Q: The target is a DUF1249 domain-containing protein from Pseudomonadota.

Target sequence: MMQTLRQGRMPRNSLVAPLPNSFSGLMEMYEGNYIRLRKLLGDKDSMPAVAVSRVDHGMDLYLQVLEQTKYTATIALTYYFSDAEEGFLAYPNLKLRIYYDALQAEVMSQAYKRRDPNFHAFNHKVDPTLLKRWRMNRFLYKWLSYCDRQGHSFQVGATSGQNQLITKNVEIPLQDKASSSTIIE

Starting nanobody: QVQLQESGGGLVQAGGSLRLSCAASGSISGIFVMGWYRQAPGKEREFVATISRNGSTNYADSVKGRFTISRDNAKNTVYLQMNSLKPEDTAVYYCAVSQLPEVDSEEDFDYWGQGTQVTVSS

Modelled complex:
């Protein structure tokens, strides 16, 4: 639900992370993203290597597990949009790192840049690198929350899902469109 | 990079109507939410309305029933139909867009327009 600040009142209904210039705030964001990703993906030993989650009245959500070790995983998570010139464009095309032992997840790369002069209206002197990481991971936090509310899941065999999970014959947009996306390292 | 161009502002009598438009251009893939904020002189910027890609809308209580937000996804343009205008609606109206599928605060908007003046005379 959209909220606005009004004089003398601050709604308390959001899981908004601490101030963006805080290292501890960033770590809390990583922890929150881990929880949301684990709910979305399910058991690490059962994650499909390539999958699509389809929901009513929403966009298909694409998962690719790029790398998995005992302690970590790297995944790509995105929608695809039709484009008359390029065929398909992946967006937000996030590359995510999951640290199972640390119970943390972070955005490794992102398809867009979030530096906007109007965001500096907070008028804080903020370390640009810390602010950039905070913005990327806040995007992930809110996006995963939205995916969850839409009913998306990649849990194999889940009994309460309201999505269609497609794990066979998943093809095509991922191979062509990876080269057309913008990745931020 | 997204550029936003507002239009449709002006001077109108109380009780009148105006229609604001805002066209988005540039890297427009991934724009999910479009909306309007306004700022009167000496006041903080306040939320007016939002519309998501799927057509879901939200309105500030002060404008419900009088304002209607709509969008044309093919043109990446958002509109604000403002009816039954009051002097307290006088403000600079800003178009804003978000690359998040849902928004719950001003900080969720990535790009902002330059603003268009709406003046409602009594």
């Amino acid at each position: 639900m959209m909220q606005t600040l009004r004089q003398g009142r601050m709604p308390r209904n959001s899981l908004v992370a601490p101030l963006p210039n805080s290292f501890s705030g960033l770590m809390e964001m990583y922890e929150g993203n881990y929880i949301r990703l684990r709910k979305l993906l399910g058991d690490k030993d059962s994650m499909p290597a390539v999958a699509v989650s389809r929901v009513d009245h929403g966009m298909d959500l694409y998962l690719q597990v790029l790398e998995q070790t005992k302690y970590t995983a790297t995944i790509a998570l995105t929608y695809y949009f039709s484009d008359a010139e390029e065929g398909f464009l992946a967006y937000p095309n996030l590359k995510l790192r999951i640290y199972y032992d640390a119970l943390q997840a972070e955005v490794m790369s992102q398809a867009y840049k979030r530096r906007d002069p109007n965001f500096h209206a907070f008028n804080h002197k903020v370390d640009p690198t810390l602010l950039k990481r905070w913005r990327m991971n806040r995007f992930l936090y809110k996006w995963l929350s939205y995916c969850d509310r839409q009913g998306h899941s990649f849990q194999v065999g889940a009994t309460s899902g309201q999505n269609q999970l497609i794990t066979k014959n998943v093809e095509i947009p991922l191979q062509d469109k990876a080269s057309s996306s913008t990745i931020i390292e | 990079q997204v550029q936003l161009q507002e239009s449709g502002g002006g001077l109108v009598q109380a009780g009148g109507s105006l229609r604001l438009s805002c066209a988005a251009s540039g890297s427009i893939s991934g724009i999910f939410v479009m909306g309007w904020y306004r700022q009167a002189p000496g006041k903080e910027r306040e939320f007016v309305a939002t519309i998501s890609r799927n057509g879901s809308t939200n309105y500030a209580d002060s404008v419900k029933g009088r304002f209607t937000i709509s969008r044309d996804n093919a043109k990446n343009t958002v509109y604000l139909q403002m009816n039954s205008l009051k002097p307290e609606d006088t403000a600079v109206y800003y178009c804003a867009v978000s690359q998040l599928p849902e928004v719950d605060s001003e900080e969720d908007f990535d790009y902002w327009g330059q603003g268009t003046q709406v003046t409602v005379s009594s």

A: All structures and binding outcomes here are a model's predictions, not measurements.

Q: What does Pro101→Phe do in the binder's CDR3?

A: It is expected to enhance affinity and becomes the working design. Proline rests against target helix residues Trp143 and Tyr146. Phenylalanine keeps both and also reaches the target's Met59, Tyr79, Tyr91 and Pro92, probably filling an aromatic pocket that proline leaves partly empty. As the pose shifts, binder Gln99 trades its earlier contacts with target Tyr91 for a backbone hydrogen bond.

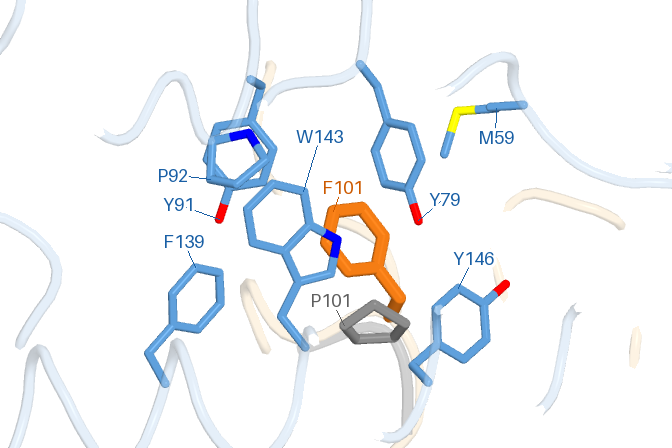
Pro101→Phe, old side chain gray and new orange, with target residues including Tyr91, Trp143 and Tyr146 in blue. The close-ups each come from a single predicted structure, whose polar contacts are dashed; some don't hold up in repeat predictions, and the text doesn't count them.

Q: And Phe32→Met + Gln99→Arg?

A: The pair is superior by the score and is carried forward. In CDR1, Met32 touches target Phe81 and Tyr91, as phenylalanine does. Arg99 keeps the backbone bond, adding packing against target Ile183 and a salt bridge to Glu185. Binder Gly30 also gains a backbone hydrogen bond to target Tyr91. Neither substitution can be credited alone.

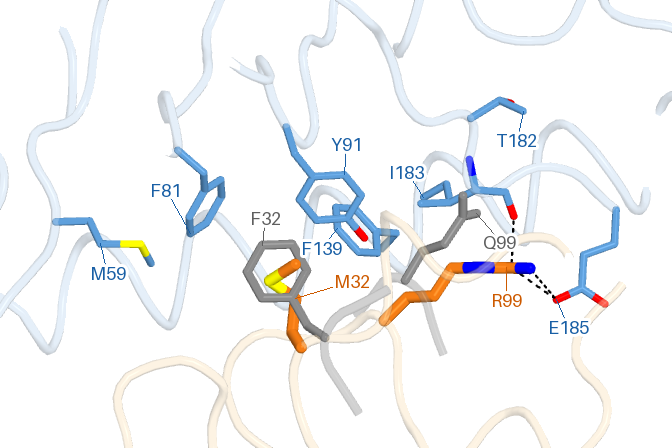
Phe32→Met + Gln99→Arg beside target Phe81, Tyr91, Ile183 and Glu185.

Q: How does Leu100→Trp + Tyr111→His fare in CDR3?

A: It is computed to be strongly unfavorable. Tryptophan retains leucine's contacts with target Phe139 and Lys142 and adds Arg138, while His111 loses tyrosine's contact with target Glu185. The binder sits differently, perhaps to accommodate the bulky indole, though either change could be responsible.

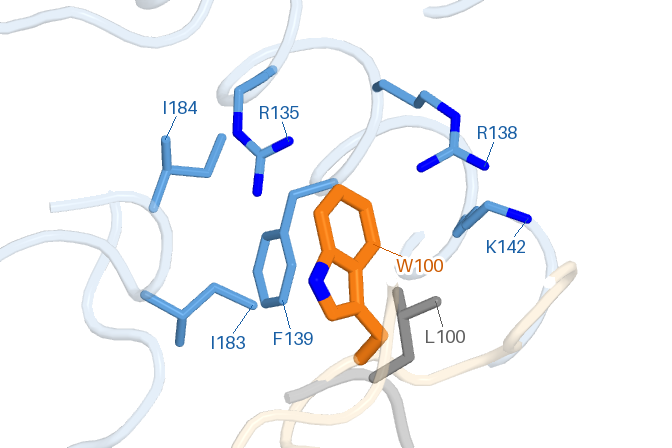
Leu100→Trp near target Arg138, Phe139 and Lys142.

Q: What about Gly30→Met + Asp108→Gly?

A: This is predicted to be harmful. Met30 lies against target Tyr91 but loses glycine's backbone bond. Removing CDR3's Asp108 eliminates salt bridges to target Arg138 and Lys142, and binder Asp104 loses its bridge to that lysine too. Leaving this basic patch without partners may be the cost.

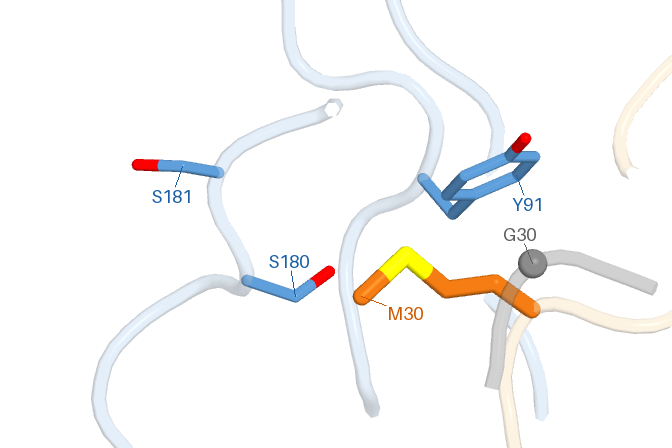
Gly30→Met beside target Tyr91.

Q: What happens with Asp104→Phe + Ser105→Asp?

A: Affinity is expected to fall sharply. In the working design, CDR3's Asp104 pairs with target Lys142 and bonds backbone to backbone with Leu5, while binder Ser105 grazes target Thr4 and Leu5. The variant cannot be placed reliably, so the lost charge pair is only a possible cause.

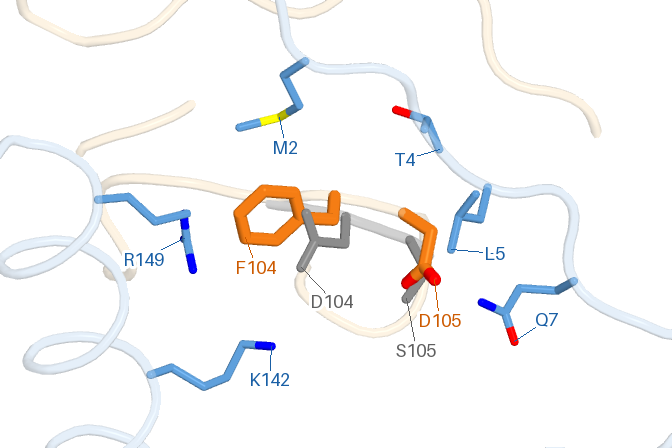
Asp104→Phe + Ser105→Asp laid onto the earlier pose, near target Thr4, Leu5 and Lys142.

Q: And Arg99→Phe alone?

A: It is about level by the score, and arginine stays. Phenylalanine keeps the backbone bond to target Tyr91 but gives up Ile183 and Glu185, and binder Asp104 loses its salt bridge. This suggests that neither charge pair is essential.

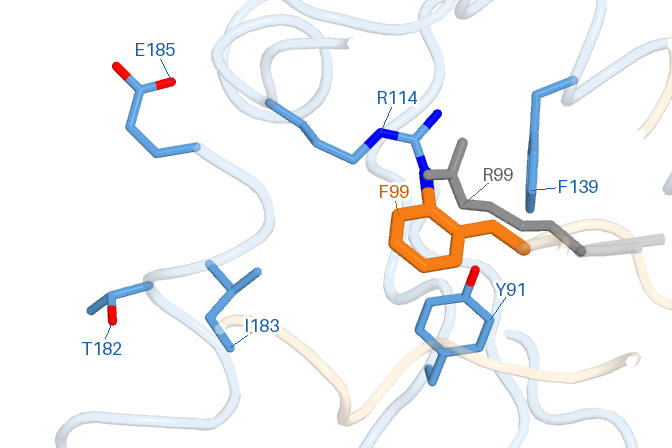
Arg99→Phe with target Tyr91, Ile183 and Glu185.

Q: What does Gly30→Asn do?

A: It is predicted to be harmless, but offers no gain and is not kept. Asparagine replaces the backbone bond to target Tyr91 with packing against that residue, apparently an even trade.

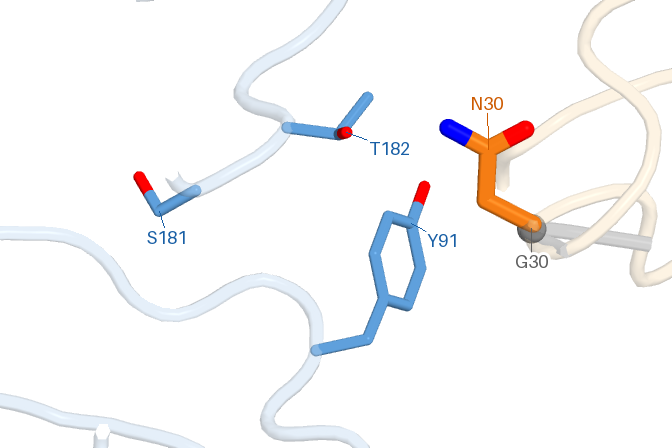
Gly30→Asn near target Tyr91, Ser181 and Thr182.

Q: How about Arg99→Asn + Leu100→Trp?

A: That variant is far inferior by the score. Trp100 adds target Trp143 to leucine's contacts, but Asn99 only brushes target Tyr91. The backbone bonds from binder positions 30 and 99 disappear, as do the bridges from Asp104 to target Lys142 and from Asp108 to target Arg138. Tryptophan may displace the loop, although it is again not isolated.

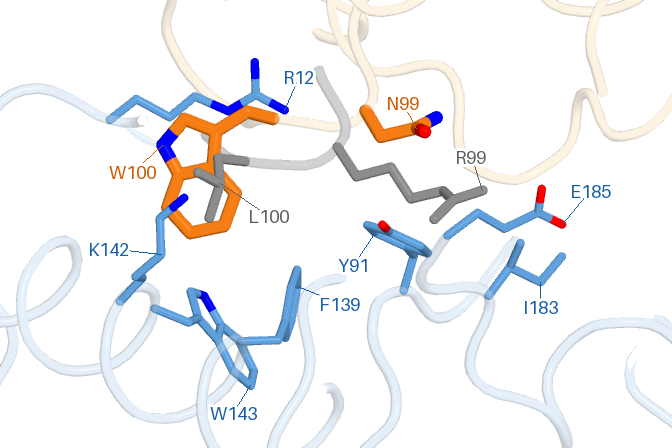
Arg99→Asn + Leu100→Trp among target Tyr91, Phe139, Lys142 and Trp143.

Q: What comes of Ser29→Phe + Phe101→Pro?

A: The pair is expected to reduce affinity greatly. In CDR1, serine hardly reaches target Leu89, whereas Phe29 lies against both Leu89 and Tyr91. Pro101, however, retains only target Trp143 and Tyr146, and target Tyr91 loses both backbone bonds and its contact with binder Met32. Given the first round, emptying the pocket is the likelier cause.

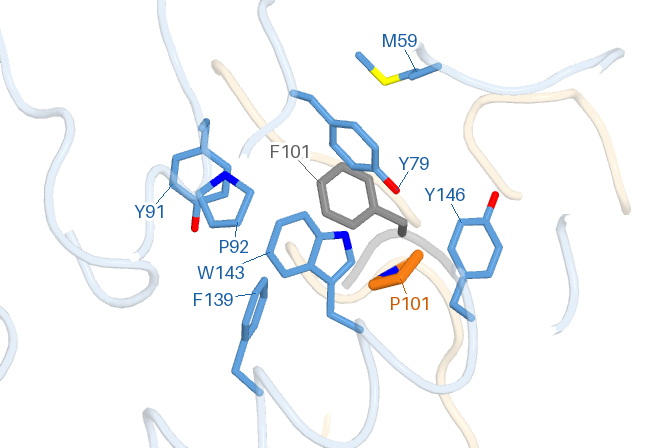
Phe101→Pro among target Met59, Tyr79, Tyr91, Trp143 and Tyr146.

Q: And Arg53→Ser + Glu102→Asp?

A: This is computed to be very unfavorable, with no trustworthy pose. In the working design, CDR2's Arg53 leans on target Phe81, while CDR3's Glu102 touches target Tyr146 and pairs with Arg149. Both replacements are shorter and may fail to reach, even though aspartate preserves the charge.

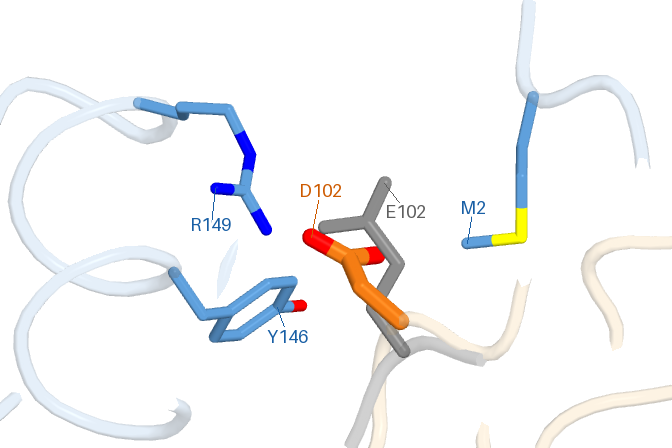
Glu102→Asp laid onto the earlier pose, beside target Tyr146 and Arg149.

Q: How does Leu100→Met + Glu106→Asp compare?

A: It is inferior by the score. Methionine meets target Phe139 and Lys142 just as leucine does, and Asp106 skims target Arg6 where glutamate has no stable partner. Binder Phe101 gains target Phe139, but Gly30 in the binder loses its backbone bond. These small differences do not clearly explain the decline.

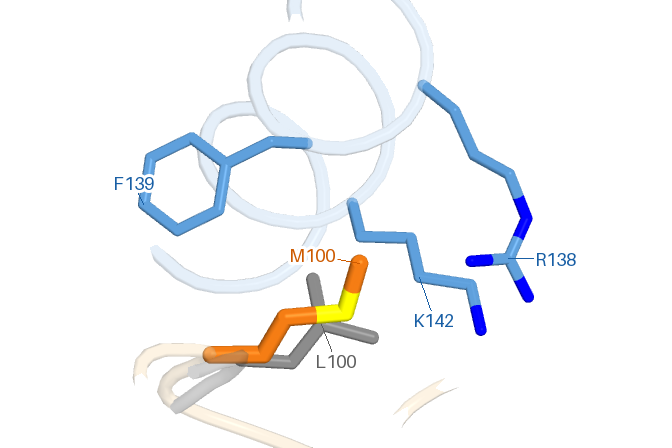
Leu100→Met with target Arg138, Phe139 and Lys142.

Q: What about Leu100→Tyr + Asp108→Trp?

A: The computed effect is roughly neutral, so the working design stands. Tyr100 keeps leucine's partners, and Trp108 packs against target Arg138 and Lys142 in place of the salt bridges. Aromatic rings can interact well with cationic side chains, which may compensate in a way glycine cannot.

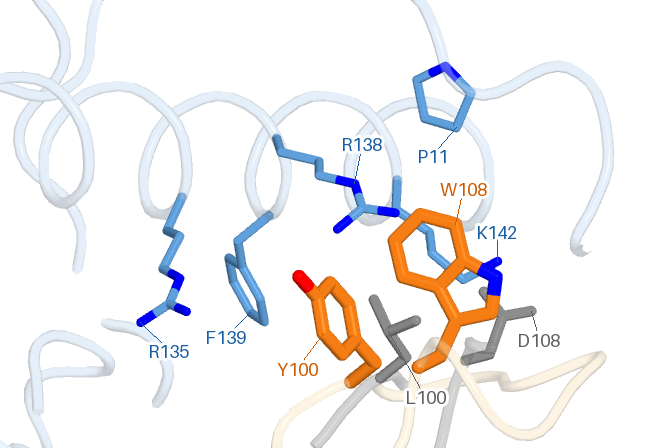
Leu100→Tyr + Asp108→Trp beside target Arg138, Phe139 and Lys142.

Q: And Val33→Ile + Phe101→Pro?

A: It is predicted to be severely harmful, and the binder's placement is uncertain. CDR1's Val33 has no lasting target contact, whereas Phe101 occupies the aromatic pocket. Losing that ring probably matters most, though isoleucine could contribute.

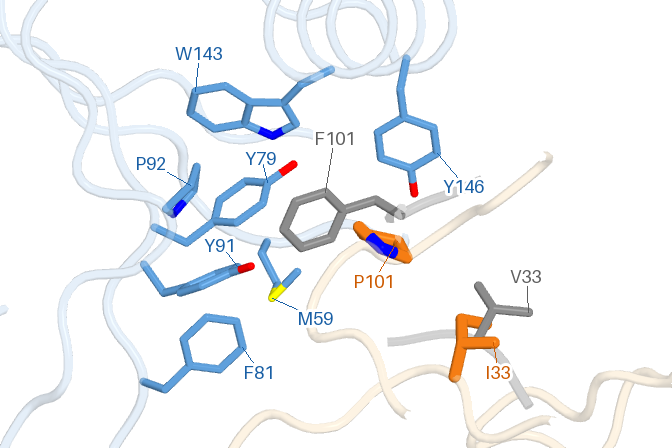
Val33→Ile + Phe101→Pro with target Phe81, Tyr91, Trp143 and Tyr146.

Q: What does Val103→Tyr + Tyr111→Lys do?

A: By the score, it is much inferior. Neither residue at CDR3 position 103 holds a target contact, and Lys111 scarcely meets target Glu185, against which tyrosine packs. Opposite charges produce no salt bridge here, and the contacts leave the size of the drop unexplained.

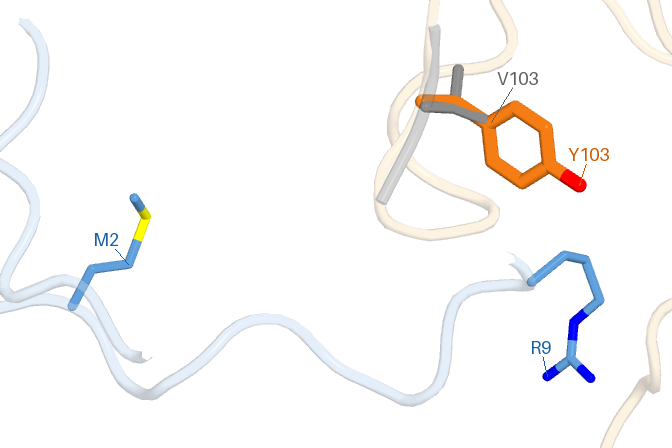
Val103→Tyr with target Met2 and Arg9.

Q: How about Met32→Leu?

A: This single substitution is expected to reduce affinity steeply and yields no reliable pose. Methionine lies against target Phe81 and Tyr91, as does the original phenylalanine. Hydrophobicity alone therefore seems insufficient: leucine's forked end may fit poorly where a flexible chain or flat ring is accepted.

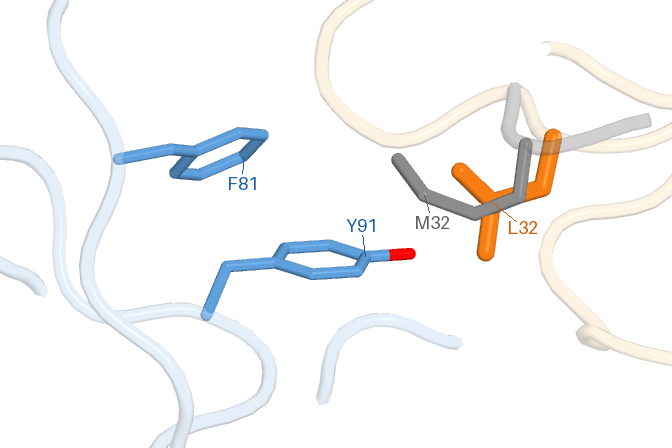
Met32→Leu beside target Phe81 and Tyr91.

Q: And Arg99→Phe + Asp110→Gln?

A: Together they are computed to be unfavorable. Phe99 keeps the backbone bond and touches target Ile183, but loses Glu185. CDR3's Asp110 has no steady partner, and glutamine only grazes target Ile184. Since Arg99→Phe alone is neutral, Gln110 or the combination is implicated, for no reason evident in the contacts.

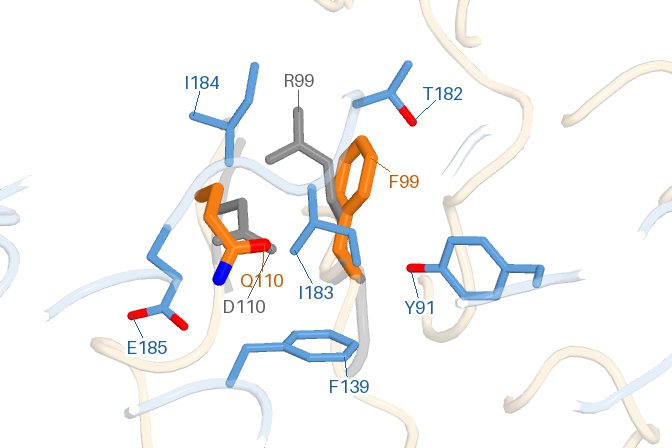
Arg99→Phe + Asp110→Gln near target Tyr91, Ile183, Ile184 and Glu185.

Q: What happens with Ser29→Phe + Arg53→Trp?

A: The pair is predicted to be helpful and joins the working design. Phe29 turns a glancing contact with target Leu89 into packing against Leu89 and Tyr91. Trp53 keeps arginine's contact with target Phe81 and adds Met59. The rings plausibly bury more hydrophobic surface around the pocket, though their separate shares are unknown.

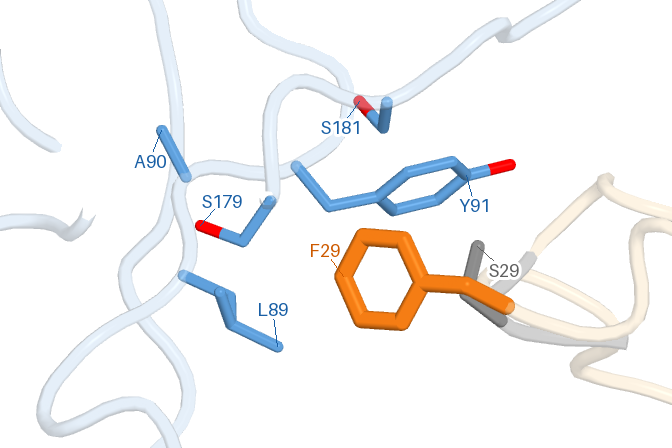
Ser29→Phe beside target Leu89, Ala90 and Tyr91.

Q: Which design is best overall?

A: The one carrying Ser29→Phe + Phe32→Met + Arg53→Trp + Gln99→Arg + Pro101→Phe. It is far superior to the start by the score, with a confidently predicted interface.

Its sequence: QVQLQESGGGLVQAGGSLRLSCAASGSIFGIMVMGWYRQAPGKEREFVATISWNGSTNYADSVKGRFTISRDNAKNTVYLQMNSLKPEDTAVYYCAVSRLFEVDSEEDFDYWGQGTQVTVSS

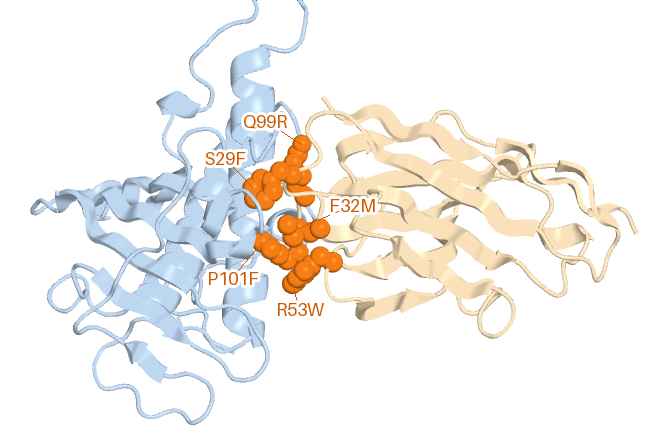
The final complex, target pale blue and binder pale orange, with side chains that differ from the start as orange spheres.

Q: What does this target want from a binder?

A: The predictions favor phenylalanine at binder position 101, in the pocket lined by target Tyr79, Tyr91, Trp143 and Tyr146. Around it, they favor binder Met32 and the aromatic pair Phe29 and Trp53, covering target Met59, Phe81, Leu89 and Tyr91. Binder positions 30 and 99 supply backbone bonds to that last tyrosine and tolerate some side-chain changes.

Along the target's helix, they favor binder Leu100 against Phe139, with acidic residues at binder positions 102, 104 and 108 facing target Arg149, Lys142 and Arg138. Tyrosine at 100 with tryptophan at 108 is a comparable alternative.

In the binder, they argue most clearly against proline at 101 and leucine at 32. Paired substitutions also caution against tryptophan at 100, glycine at 108, shortening 53 and 102 together, and replacing Asp104, Asp110 or Tyr111.